# Nanobody edits against a Flavobacteriaceae winged helix-turn-helix transcriptional regulator

Target sequence: MTKKSYCPVYQSLNTIGDKWSLIIIRDIIYHRKHHFNDFLSSKEKISKSTLSNRLKKLVENGIIMKVPDASHKQKNKYVLTLKGIELVPIIAELYLFSGSLDDVNMSLNDNRLVRAFIDDKTNFINISKKYLIEETEKVFEDYPELLIQQ

Starting nanobody, numbered sequentially rather than by an antibody scheme: QVQLQESGGGTVQPGGSLKLSCSAAPEPGTTIKVTGWFRQAPGQEREFVAGIASKSGNTYYADSVKGRFTISRDNAMNAVYLQMNSVKAEDTAVYYCAAVAKIISGGTYSLRDYWGQGTQVTVSS

Here is the predicted structure of the unmutated complex.
């Protein structure tokens, strides 16, 4: 639904302005999750119905794409689109913002991610993007018809 | 950046043949990974026709063109071709060359798509 607001942030929120959508994107970027059951295993305990709805929305909005999985013919693999990869800096800023919140307890792994962004945000974002770009490159090599989706 | 330029469009009779070309001019630090042909008929959505991966050379075709069209590349000419044989009226469309390229600049990686301006193919009896 297109609102009458001209604000670019508002328009972006229509696409990604949902907690579960951002958690799915985080899981693809930093936890290498690609399949439905992988996303169900998140610590945040997303329900099956919510997950199904959010994956559908993210596909429809061109943030992720469904790719046939050669090793699991009955399961779809979810991969970031070219547009979706541009969300890496946004997820990175969410990690950094957590340092401004009081009483935030983090796992050792989460602390290491936050530390990496603090120490050299640009470099860590580029490293993350490189991996995702290589993954998406292979999708287009195997399924060039998906290029029409951007 | 990659500049793509299509050529070879024109009018052809049903059952005839036509060869389209797509020349690529990538800037330094830019590597083309996949090149494809798409087409759009008036009032229709743009659709995939054929694709070729630069590294493997693997080719891919829409069902509607399998056995009639052949995609190929010429590394010396930095070009990709679409050989259209046994053309039908439904092949009438604007044909677009498109590519996905990896850009490495200053330690930064990006993957971007590029599109040509299109070339008209008209199949008329």

All structures and binding effects described here were computed predictions, not experimental measurements.

## Round 1: Tyr60 to Phe

In a word, the prediction for Tyr60 to Phe was "worse". In CDR2, the tyrosine had hydrogen-bonded to the backbone of target Glu141 and packed against Glu141, Asp142 and Pro144. Phenylalanine keeps the ring but lacks the hydroxyl, so losing that bond was the likely cost, although the variant could not be placed reliably.

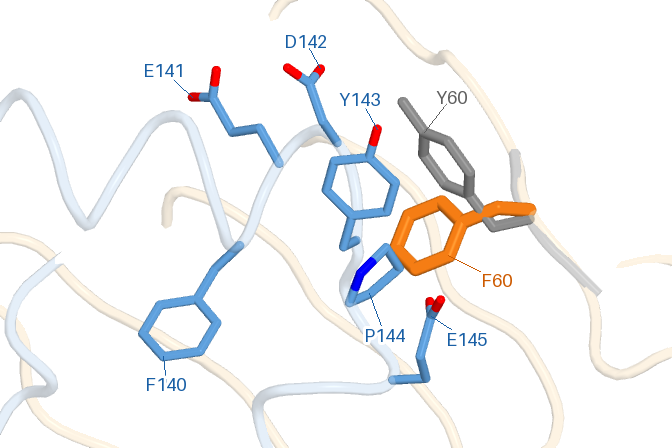
Tyr60 to Phe laid onto the earlier design's pose near target Glu141, Asp142 and Pro144, with the old side chain gray, the new one orange and target residues blue. Dashes in these pictures mark polar contacts in a single prediction; the text follows the consensus of the predictions, so the two can differ.

## Round 2: Lys33 to Tyr

Incorporating Lys33 to Tyr was predicted to reduce affinity. This CDR1 lysine had lain against target Glu137 and formed a salt bridge with it. The variant's binding mode was uncertain, but an uncharged ring probably could not replace that pairing.

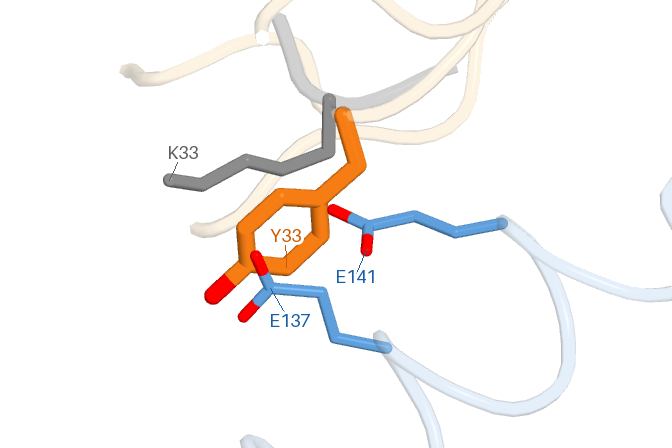
Lys33 to Tyr laid onto the earlier design's pose, beside target Glu137 and Glu141.

## Round 3: Leu111 to Ile

Relative to the incumbent, Leu111 to Ile seemed to disfavor the modelled complex. The CDR3 leucine had nestled among target Leu82, Ile133, Thr136 and Glu137, whereas no dependable pose emerged with isoleucine. The two are equally large and similarly hydrophobic, which suggested that branching closer to the backbone suited this site poorly.

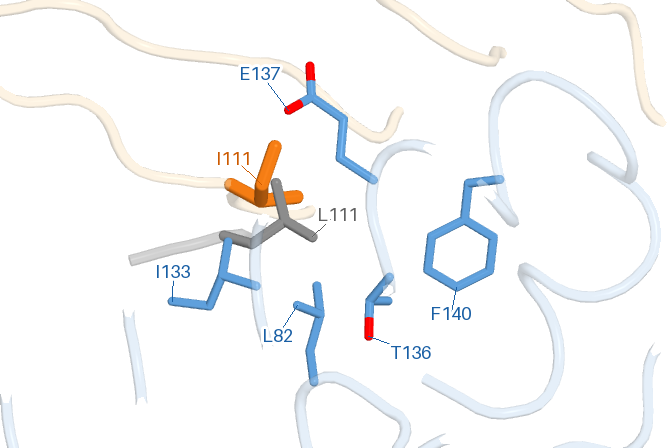
Leu111 to Ile among target Leu82, Ile133, Thr136, Glu137 and Phe140.

## Round 4: Tyr109 to Asn

The effect of Tyr109 to Asn on predicted binding, judged against the incumbent, was a reduction. The CDR3 tyrosine had rested on target Lys130. A short, polar amide may have offered too little nonpolar surface here, though the new contacts could not be established.

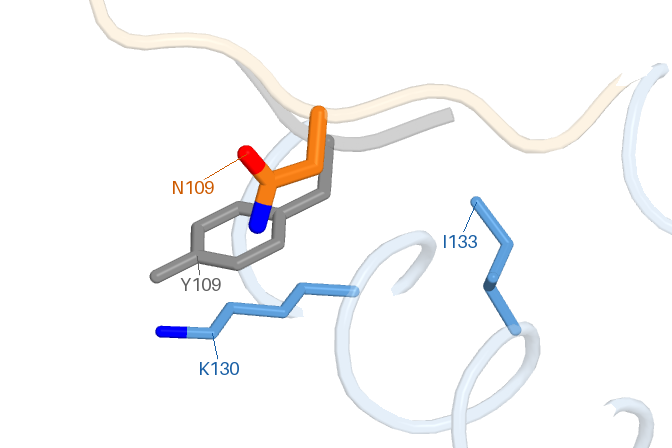
Tyr109 to Asn near target Lys130 and Ile133.

## Round 5: Gly51 to Met and Gly107 to Asn

Bearing Gly51 to Met and Gly107 to Asn, the nanobody was predicted to bind less strongly. Gly51 in CDR2 had only grazed target Pro144, as had Gly107 in CDR3 with target Asn126. The variant found no convincing placement. Added side chains might have caused crowding or restricted the backbone, but neither edit could be blamed individually.

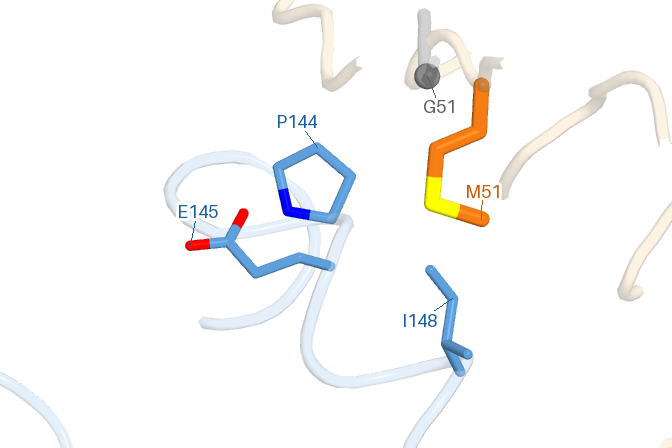
Gly51 to Met near target Pro144, Glu145 and Ile148.

## Round 6: Val100 to Leu

The computed verdict on Val100 to Leu was "far better". The CDR3 valine had packed against target Phe140 and Leu147. Leucine kept both contacts and also reached target Leu82, while the nanobody's Trp115 gained contact with target Ile148. The extra carbon and longer reach probably filled this hydrophobic patch more completely. This variant became the incumbent.

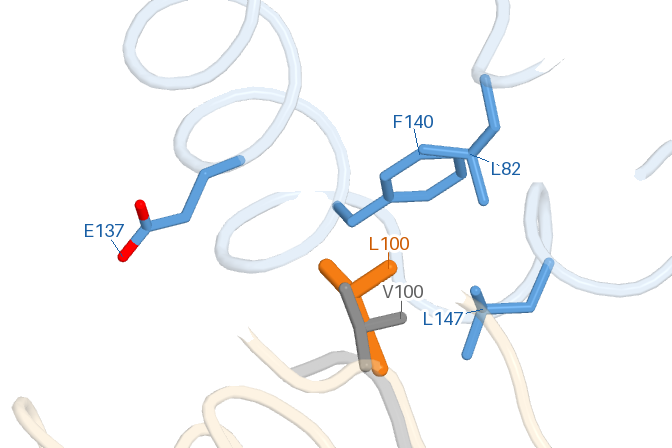
Val100 to Leu among target Leu82, Glu137, Phe140 and Leu147.

## Round 7: Lys33 to Gln and Lys102 to Tyr

Incorporating Lys33 to Gln and Lys102 to Tyr was expected to reduce affinity sharply. Lys33 in CDR1 and Lys102 in CDR3 had each formed a salt bridge with target Glu137. Both replacements were uncharged, and the complex could no longer be modelled with confidence. Leaving the glutamate without either partner was a plausible cause, though each edit's share was unknown.

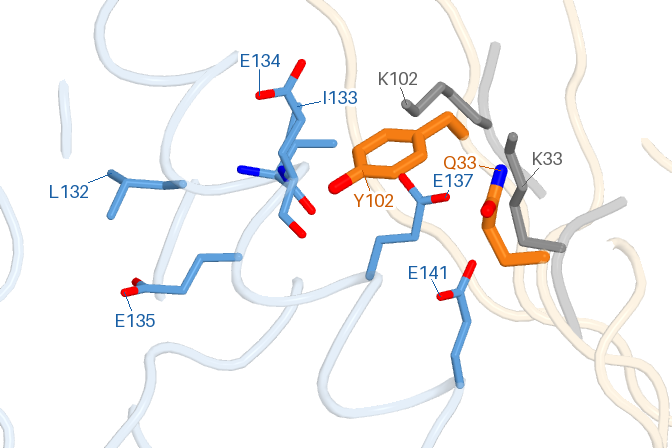
Lys33 to Gln and Lys102 to Tyr laid onto the earlier design's pose, near target Glu134, Glu137 and Glu141.

## Round 8: Leu100 to Phe and Asp113 to Trp

Relative to the incumbent, Leu100 to Phe with Asp113 to Trp was predicted to strongly disfavor complex formation. Leu100 had contacted target Leu82, Phe140 and Leu147, and Asp113, also in CDR3, had leaned on the same Leu82. No trustworthy arrangement was found for the variant. Two aromatic rings may have overfilled the patch, or either alone may have been responsible.

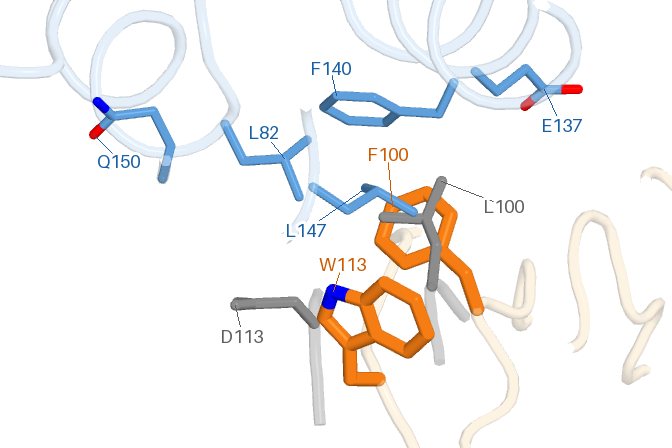
Leu100 to Phe and Asp113 to Trp near target Leu82, Phe140, Leu147 and Gln150.

## Round 9: Tyr60 to Asp

Judged against the incumbent, Tyr60 to Asp brought a reduction in computed binding. Aspartate still touched target Pro144, but lost the hydrogen bond to the Glu141 backbone and the packing on Asp142. It also put a negative charge near target Glu145, probably adding repulsion. Elsewhere, the nanobody's Val34 lost contact with target Pro144, and its Leu100 and Asp113 with target Leu82. Together with round 1, this suggested that the site needed both tyrosine's reach and its hydroxyl.

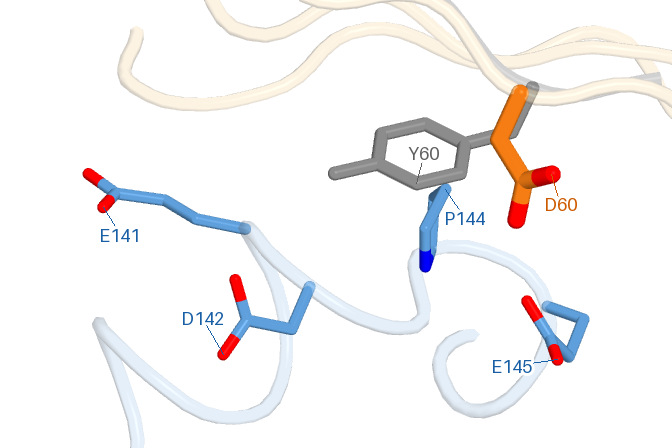
Tyr60 to Asp beside target Glu141, Asp142, Pro144 and Glu145.

## Round 10: Lys33 to Arg

Bearing Lys33 to Arg, the nanobody bound with about the same predicted strength. Arginine preserved both the packing and the salt bridge with target Glu137. Set beside the uncharged replacements, this implied that positive charge mattered more than the exact side chain. The incumbent kept its lysine.

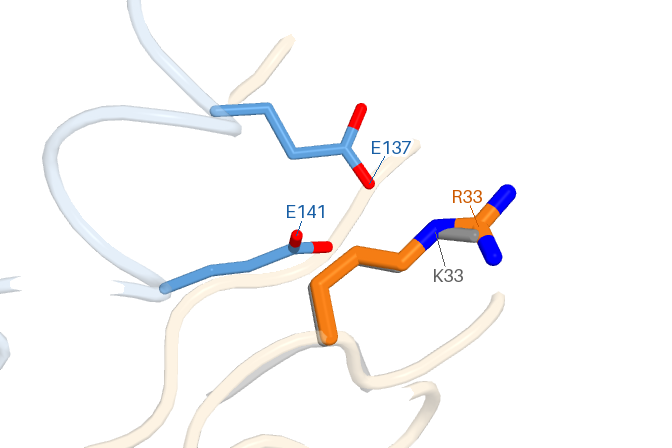
Lys33 to Arg beside target Glu137 and Glu141.

## Round 11: Asp113 to Gly

Summed up in a word, the modelled effect of Asp113 to Gly was "neutral". The aspartate had packed against target Leu82, which glycine merely brushed. A carboxylate is a poor match for a leucine, so it had probably contributed little. The incumbent was unchanged.

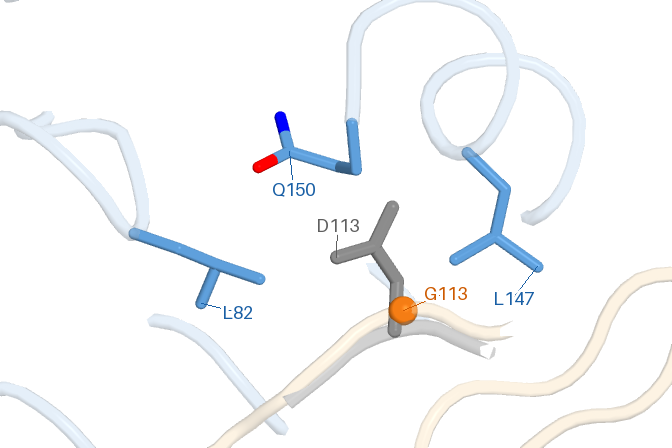
Asp113 to Gly near target Leu82, Leu147 and Gln150.

## Round 12: Ala53 to Val and Tyr109 to Thr

Incorporating Ala53 to Val and Tyr109 to Thr was predicted to boost affinity. In CDR2, valine packed on target Glu141 as alanine had, with more nonpolar surface to offer. Position 109 switched partners, from target Lys130 with tyrosine to Ile133 with threonine. Threonine's methyl group, which the asparagine of round 4 lacked, may have suited that isoleucine. The gain could not be assigned to either edit, and both entered the incumbent.

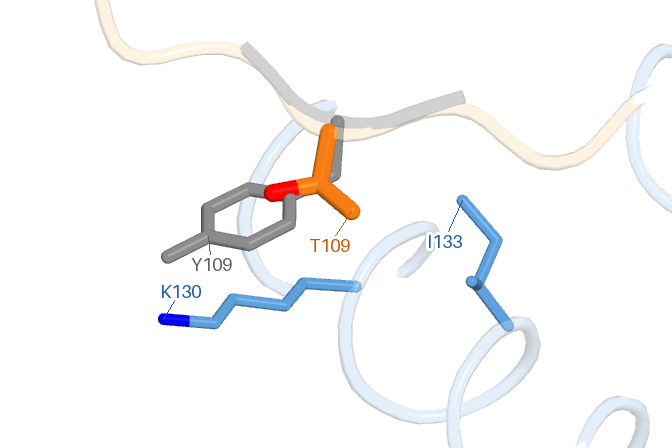
Tyr109 to Thr near target Lys130 and Ile133.

## Round 13: Thr109 to Met and Asp113 to Gly

Relative to the incumbent, Thr109 to Met with Asp113 to Gly left predicted complex formation essentially unaffected. The longer methionine kept target Ile133 and also reached Lys130, while glycine again gave up most of the contact with target Leu82. The nanobody's Val34 picked up target Leu147. Since the glycine edit alone had been neutral, methionine's extra reach probably added little. Neither edit was kept.

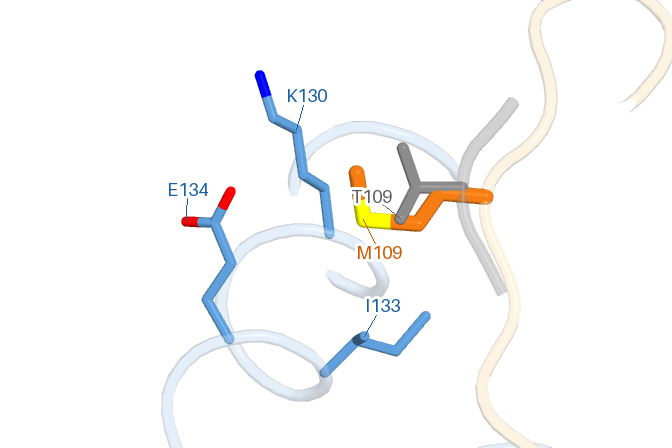
Thr109 to Met beside target Lys130, Ile133 and Glu134.

## Round 14: Lys102 to Arg

The effect of Lys102 to Arg on predicted binding was roughly neutral. Arginine maintained the salt bridge to target Glu137, which the nanobody's Leu100 now touched as well. As at position 33, either basic residue appeared to serve, and the incumbent retained lysine.

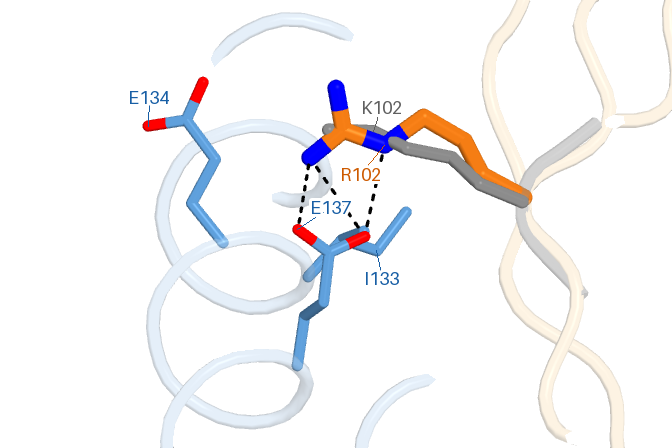
Lys102 to Arg near target Ile133, Glu134 and Glu137.

## Round 15: Ser110 to Phe

Bearing Ser110 to Phe, the nanobody was expected to bind about as strongly as the incumbent. Both serine and phenylalanine made only glancing contact with target Ile133. This CDR3 position apparently lay too far toward the rim for a ring to help, and the edit was not carried forward.

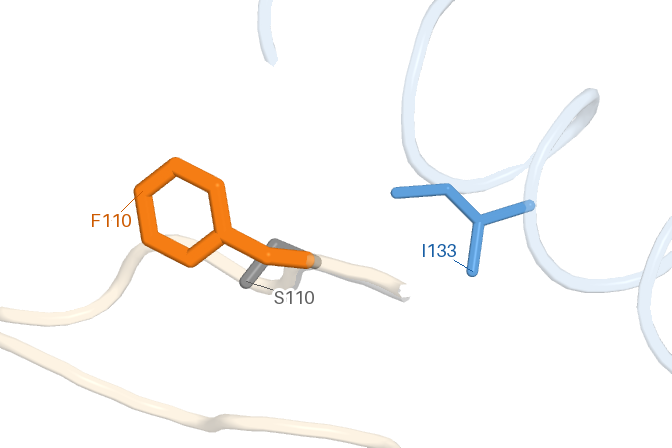
Ser110 to Phe near target Ile133.

## Round 16: Leu100 to Thr

The computed verdict on Leu100 to Thr was "far worse". Leucine had spanned target Leu82, Phe140 and Leu147, while the threonine variant had no well-defined position on the target. Threonine is shaped like the original valine but carries a hydroxyl, so it probably both underfilled the patch and brought a polar group into hydrophobic surroundings.

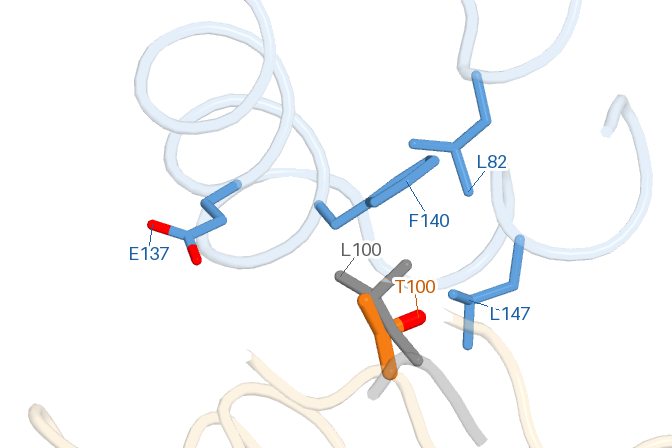
Leu100 to Thr among target Leu82, Glu137, Phe140 and Leu147.

## Round 17: Asp113 to Leu

Incorporating Asp113 to Leu was predicted to improve affinity. Where aspartate had touched target Leu82, leucine packed against Leu147 and the terminal Gln150. The nanobody's Phe38 lost contact with target Glu145 and Leu147, and its Trp115 with target Ile148. Because removing the charge with glycine had made little difference, the gain probably came from the new nonpolar packing. The edit joined the incumbent.

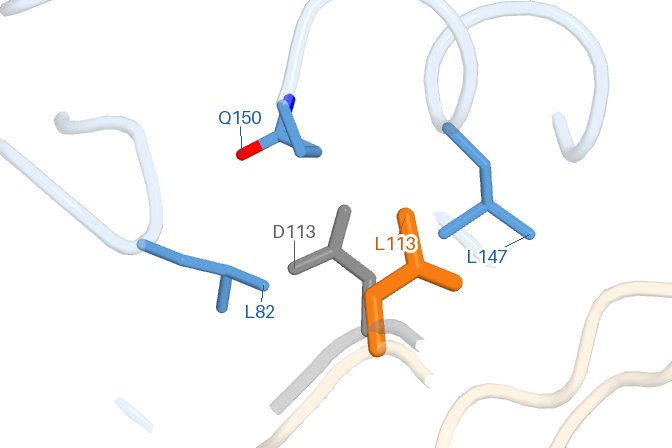
Asp113 to Leu near target Leu82, Leu147 and Gln150.

## The final design

The best design overall carried Ala53 to Val, Val100 to Leu, Tyr109 to Thr and Asp113 to Leu. It was predicted to bind far better than the starting nanobody, with a confidently modelled interface.

Final sequence: QVQLQESGGGTVQPGGSLKLSCSAAPEPGTTIKVTGWFRQAPGQEREFVAGIVSKSGNTYYADSVKGRFTISRDNAMNAVYLQMNSVKAEDTAVYYCAALAKIISGGTTSLRLYWGQGTQVTVSS

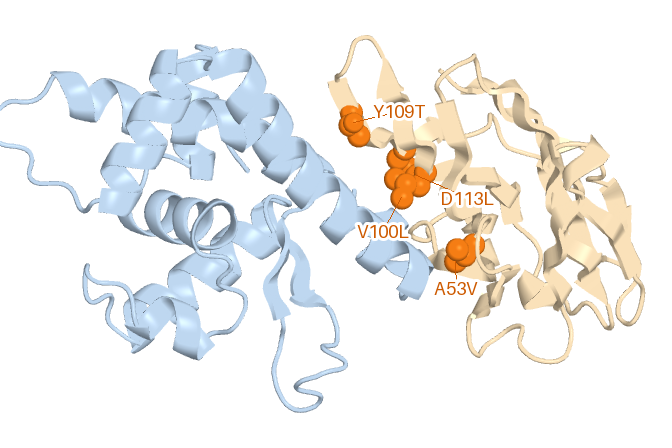
The whole final complex, with the target pale blue, the nanobody pale orange and side chains that differ from the start as orange spheres.

## What the target wants from a binder

The predictions favored aliphatic CDR3 side chains on the target's largely helical hydrophobic surface. In the final model, Leu100 covered target Phe140 and Leu147, Leu111 met Leu82, Ile133 and Glu137, and Leu113 lay against Leu147 and Gln150. The nanobody's Val34, Phe38, Arg46 and Phe48, never edited, added packing between target Glu141 and Ile148.

They also favored lysine or arginine at nanobody positions 33 and 102 to pair with target Glu137, and tyrosine at 60 to hydrogen-bond to the target's Glu141 backbone. Val53 and Thr109 were supported only as a pair, and position 110 tolerated a large ring without benefit.

The predictions argued against removing the positive charges, replacing Tyr60 with phenylalanine or aspartate, placing side chains that branch near the backbone at 100 or 111, and using asparagine at 109. Aromatics at 100 and 113 together were also disfavored, as was the combination of Met51 and Asn107.